# Fitting a minibinder to a winged helix-turn-helix domain

The target is a winged helix-turn-helix domain-containing protein from Pseudomonas viridiflava, possibly just one domain of it. The site is an arginine-rich helix with its neighboring loops and strands, and the binder is a 78-residue helical minibinder.

Target sequence: QRRNNRVMVVADLKFDLYTWEVYRNGKLLKLNPTSMKLLELLMRKSPHIVKRAELEDVVWGRDAPNSDSLRSNIHILRRTLHSGFDAPLLHTAHGLGYKLSKAE

Starting binder: SEADDALDVAALMFMMYVIRRGGPEGLSGLERFLARVFLERFADIDEDELADDVASSEDPQAITEEPVEAFAALVRAQ

A model of the two together, with the target as the first chain:
């Protein structure tokens, strides 16, 4: 049986790859398309750091507008993941990129 | 919504402009108004983390007023 093909799980965060819905502690999160792309990669690589260039590649390919575009979208994603919850999951690895994990 | 998402991105790019110019000293009347709009939308964001991420940038950025104009345009469209 393909038990892990449908849902990715990091702590209390679940990404259902069939429905493309994301839940944190059972609550459906509203994510824009850019946030969905970033989150998918971050969850697949969790708990490892994902470099900024790799995150830019999945969203814009070679045509990332500037480094502020990723920063802006990461902060939007962080707000969605953390608002209303106590434990942070999205962490900055300064100078390298970002990761998704229980602990920093 | 898509409109709210575009506004959020523009607001954050505006704030990064403010950080790159060295902070809020000497902002124009329009820029001060936009800073207030930003704070209303992002009261719960970690602004220190945003500033640290900007400061750790590997690429020098020319400081232009494009983010000011872009954010202002989207605020007016509301």

All structures and binding outcomes here are computed, not measured. Each candidate makes substitutions in the parent sequence, meaning the best binder so far, and is compared with it.

## Around the target's charged side chains

Q: Is the V54D variant a stronger binder?

A: No, it's predicted to be weaker. Binder Val54, in helix 3, only grazes target Arg71. The candidate has no reliable pose, but aspartate may be poorly tolerated near target Asp68. The parent sequence stays.

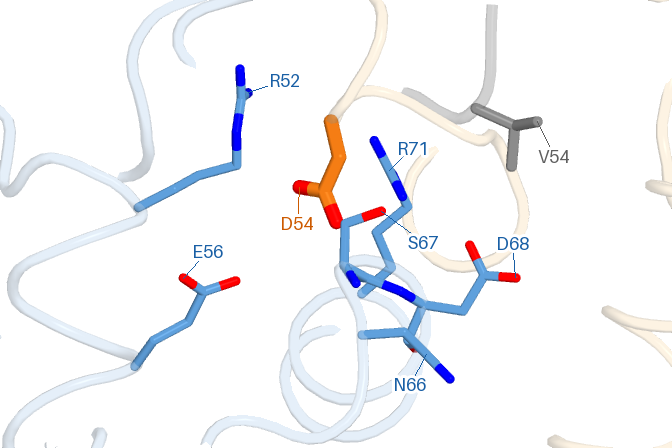
V54D laid onto the parent's pose near target Asp68 and Arg71, with the old side chain gray, the new one orange and target residues blue. Throughout, dashed lines are the polar contacts of just the one model drawn; the text counts only contacts that most of the models share.

Q: If the R41W+D53G variant were made, would it lose grip on the target?

A: Yes, its predicted grip loosens greatly. Binder Arg41, in helix 2, makes a backbone hydrogen bond to target Arg79. Binder Asp53, in helix 3, forms salt bridges with target Arg52 and Arg71 and hydrogen-bonds to Tyr98. Glycine cannot supply those side-chain interactions, but with paired substitutions and no dependable pose, neither can be singled out. Both are dropped.

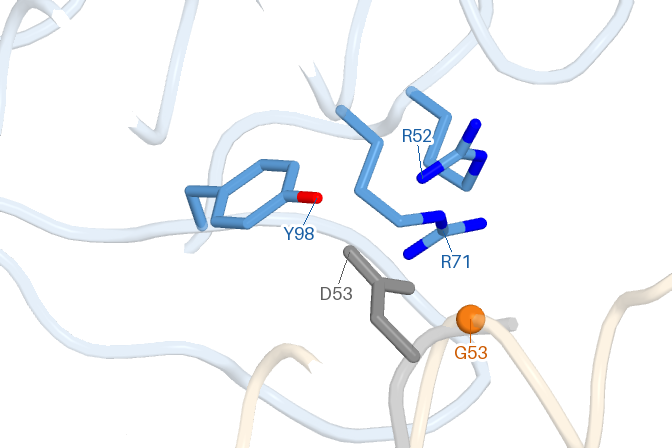
D53G with target Arg52, Arg71 and Tyr98.

Q: Does R20Y represent an improvement in binding?

A: No, a large predicted regression, so it is discarded. Binder Arg20, in helix 1, forms a salt bridge with target Asp68, despite sitting near the like charge of target Arg71. The variant's placement is uncertain, but losing that charge pair is a plausible cause.

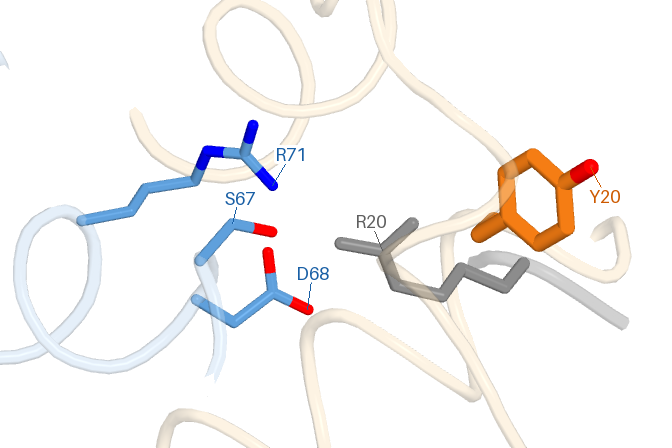
R20Y with target Asp68 and Arg71.

Q: Can you tell me whether binding gets worse or better with M13A?

A: Worse, the prediction says. Binder Met13, in helix 1, rests against target Asp68 and Ser69. No trustworthy pose emerges, though alanine is probably too short to reach them. The parent sequence stands.

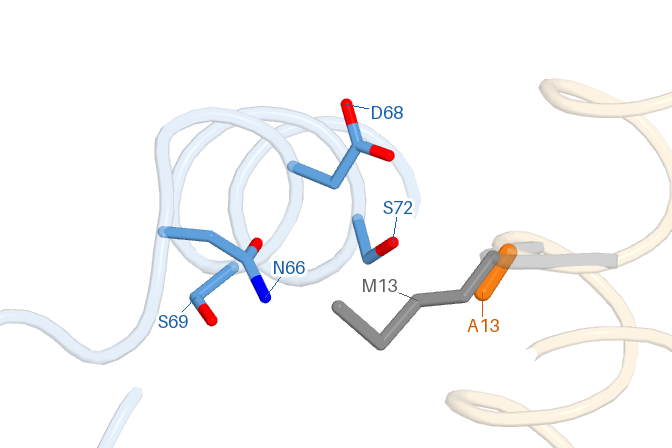
M13A with target Asp68 and Ser69.

Q: Is binding lost with E49S?

A: Yes, predicted binding declines. Binder Glu49, in helix 3, lies against target His75 and forms a salt bridge with target Arg78. Serine has neither the reach nor the charge, a likely explanation, although the candidate's pose is unresolved. Glu49 stays.

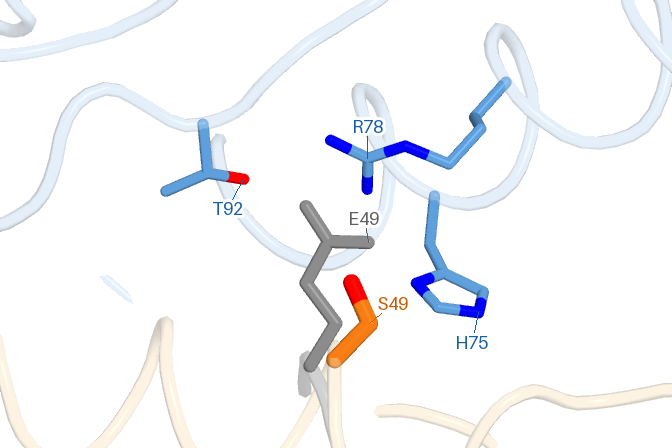
E49S with target His75, Arg78 and Thr92.

Q: Does M13K damage the interface?

A: No, it is predicted to benefit binding greatly. Binder Lys13 keeps methionine's packing on target Asp68 and Ser69 and adds a hydrogen bond to Ser69. Binder Asp5 also gains one to target Asn32. Taken with the alanine result, this suggests the position rewards length and a polar tip, with positive charge suiting the acidic neighbor. This candidate becomes the parent sequence.

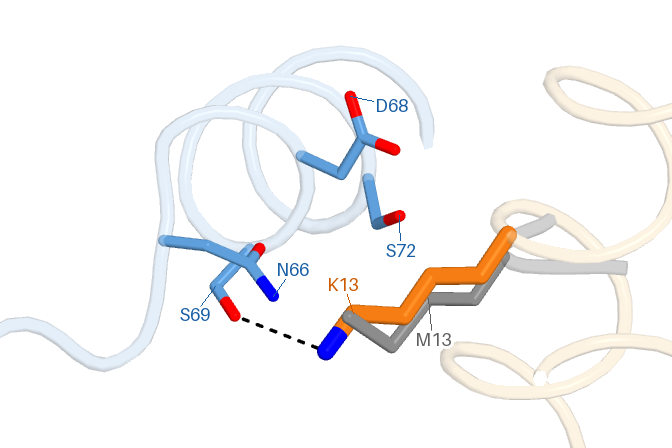
M13K with target Asp68 and Ser69.

## Helix 3 and the stretch before it

Q: Is the S56A variant a stronger binder?

A: No, it's weaker in the model. Binder Ser56, in helix 3, sits against target His94, which alanine only brushes. Binder Asp53 also loses its packing on target Tyr98, so this edge may loosen. The substitution is not kept.

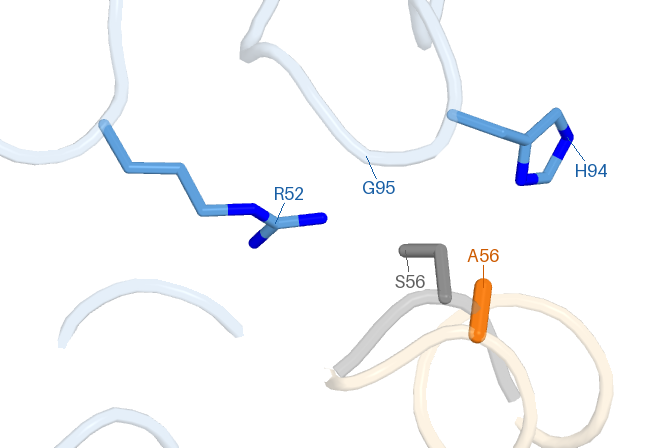
S56A with target His94 and Gly95.

Q: Would the A43P variant lose grip on the target?

A: No, its predicted grip stays about the same. Binder position 43 lies in a loop and makes no lasting target contact as either alanine or proline. The loop appears to tolerate the stiffer residue, but the parent sequence is retained.

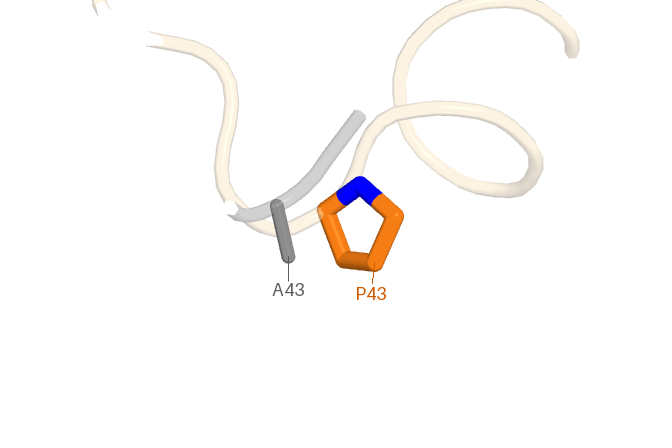
A43P, with no target residue close enough to draw.

Q: Does L39R+V54L represent an improvement in binding?

A: Yes, a predicted improvement. Binder position 39, in helix 2, has no stable target contact before or after. Binder Leu54 settles against target Arg71, which valine hardly reached. A longer nonpolar side chain could suit arginine's hydrocarbon stem where the short, charged aspartate does not, but neither substitution is tested alone. Both enter the parent sequence.

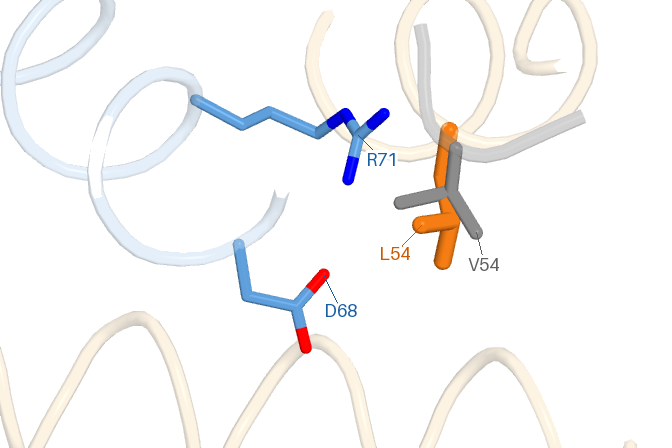
V54L with target Asp68 and Arg71.

## Helix 1 against target Ser72 and Ile76

Q: Does binding get worse or better with L12M?

A: Better, by the prediction. Binder Met12 contacts target Ser72 and Ile76, as leucine did, and the differences lie elsewhere. Target Arg78 switches its salt bridge from binder Glu49 to Asp46, and binder Ile45 meets target Arg79. Binder Asp53 gains a hydrogen bond to target His75 while losing its salt bridge to Arg52. Flexible methionine may let the surfaces settle together more comfortably. It is carried forward.

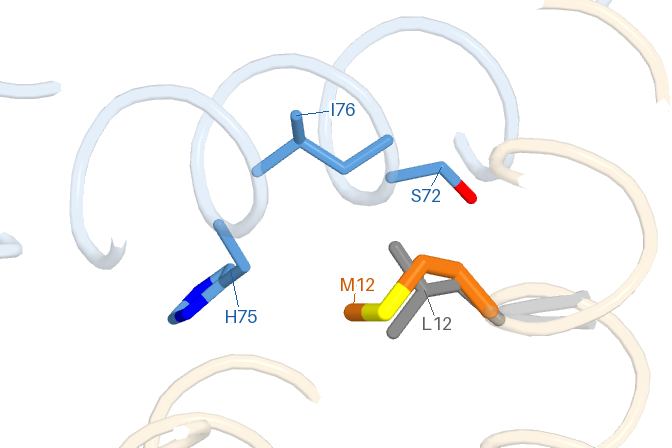
L12M with target Ser72, His75 and Ile76.

Q: Is binding lost with M12F?

A: Yes, modelled binding declines. Binder Phe12 still touches target Ser72 and Ile76 and adds His75, but binder Asp53 loses its packing on that histidine. Target Arg78 also switches back from binder Asp46 to Glu49. The rigid ring may crowd its neighbors, so an extra contact need not help. Met12 stays.

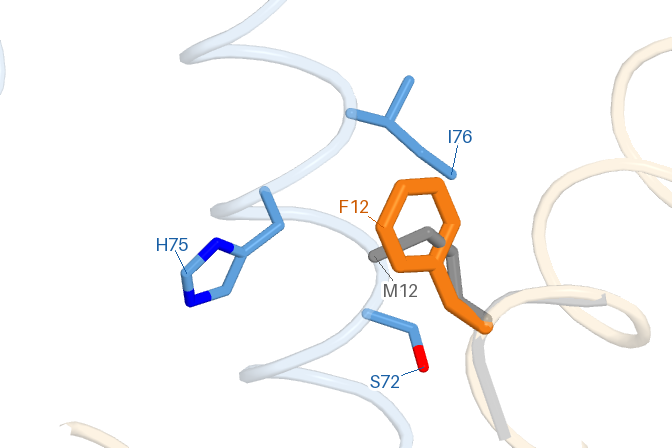
M12F with target Ser72, His75 and Ile76.

## The binder's loop and the end of helix 3

Q: Can you tell whether F42L+S56A damages the interface?

A: Yes, predicted binding suffers badly. In the loop, binder Phe42 lies against target Arg79, while leucine makes no persistent contact. Binder Ala56 touches target His94, as serine does. Binder Asp44 lets go of target Arg79 and Ser83, and binder Met12 of target Ile76, although binder Asp5 and Asp8 gain contacts. This candidate alone cannot separate the substitutions, and both are rejected.

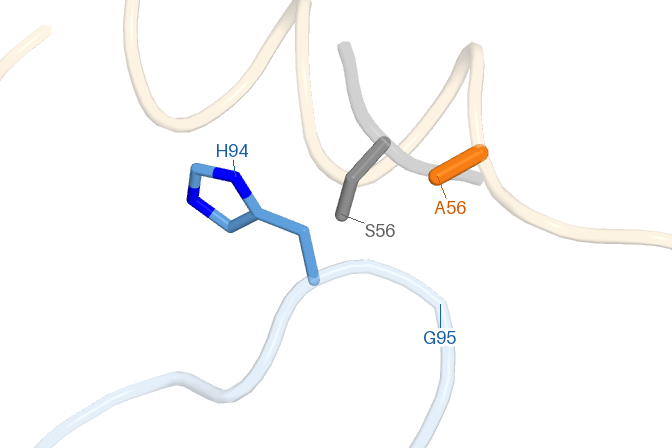
S56A with target His94 and Gly95.

Q: Is the I45M variant a stronger binder?

A: No, it's predicted to bind about as well. Isoleucine and methionine at this binder loop position both pack against target Arg79, so either nonpolar chain seems adequate. Binder Asp8 and Asp59 gain contacts with target Ile76 and Ser67, respectively, without evident benefit. Ile45 stays.

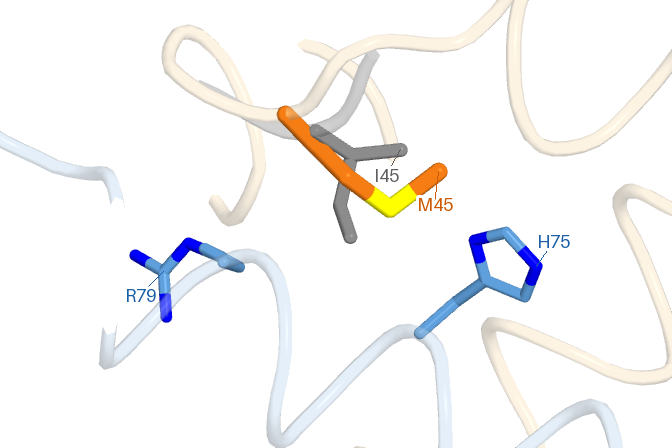
I45M with target His75 and Arg79.

Q: Would A43P loosen the grip of the current parent sequence?

A: No, the computed grip is about the same, as before. Neither residue engages the target steadily. Binder Asp44 gains packing on target Ser83, while binder Arg41 loses its backbone hydrogen bond to target Arg79, perhaps an even trade. Ala43 remains.

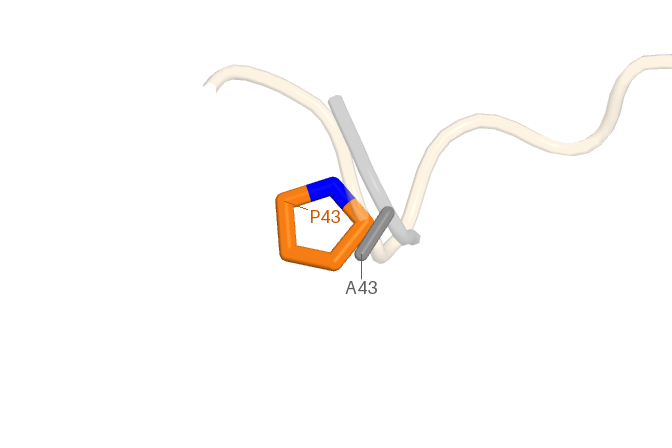
A43P, again with no target residue near enough to show.

Q: Does I45M+S56A represent an improvement in binding?

A: No; predicted binding is neither better nor worse. Binder positions 45 and 56 keep their respective contacts with target Arg79 and His94, and the gains elsewhere match I45M alone. Alanine maintains the His94 contact here, so its earlier cost may depend on the surrounding sequence. Neither substitution is adopted.

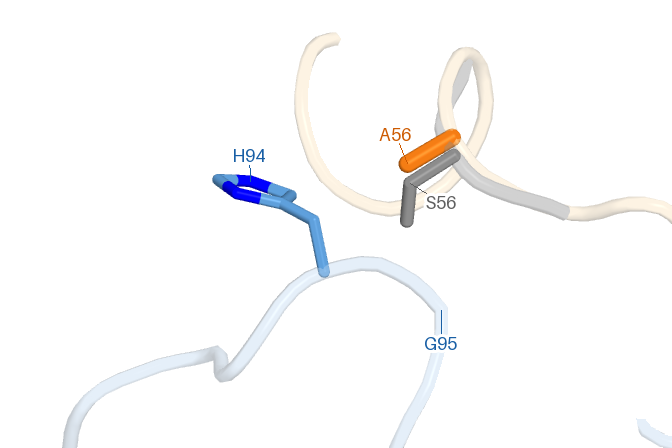
S56A, in the I45M+S56A candidate, with target His94 and Gly95.

Q: Does binding get worse or better with F42L alone?

A: Far worse, according to the prediction. Binder Leu42 again loses phenylalanine's contact with target Arg79. Binder Asp44, Asp46 and Asp53 lose interactions with target Ser83, Arg78 and His75, respectively, and new contacts elsewhere do not compensate. A flat aromatic ring suits arginine and may anchor the whole loop. F42L is enough to account for the earlier pair's drop, and it is discarded.

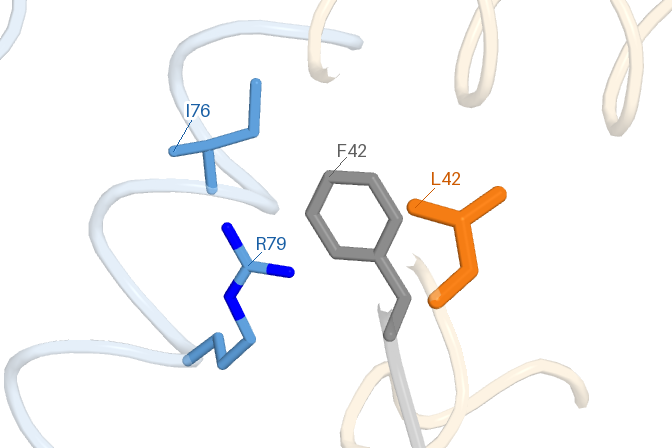
F42L with target Ile76 and Arg79.

## The whole interface

The best design carries L12M+M13K+L39R+V54L. It is predicted to bind far better than the start, with a confidently modelled interface.

Final binder: SEADDALDVAAMKFMMYVIRRGGPEGLSGLERFLARVFRERFADIDEDELADDLASSEDPQAITEEPVEAFAALVRAQ

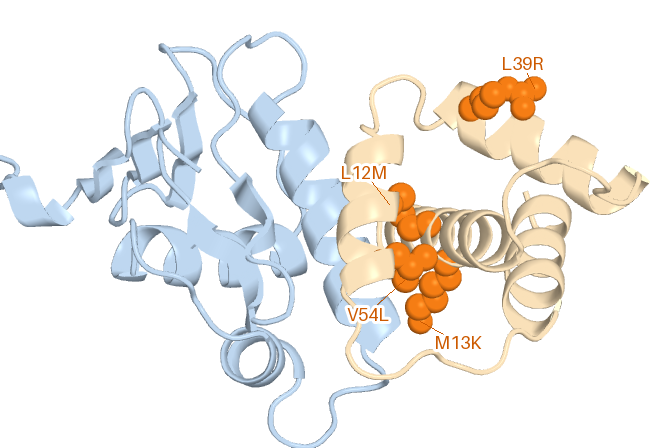
The final complex, with the target pale blue, the binder pale orange and side chains that differ from the start as orange spheres.

In binder helix 1, the predictions favor flexible methionine at 12 against target Ser72 and Ile76, with lysine at 13 and arginine at 20 beside target Asp68. In the binder's loop, they favor aromatic Phe42 against target Arg79, while positions 43 and 45 tolerate the alternatives tried. In binder helix 3, they favor glutamate at 49 by target His75 and Arg78. Aspartate at 53 and leucine at 54, both against target Arg71, also look suitable, though the support comes from paired substitutions.

The predictions argue against a ring at binder position 12, tyrosine at 20, leucine at 42, aspartate at 54, and short side chains at 13 or 49. Serine is the safer choice at 56.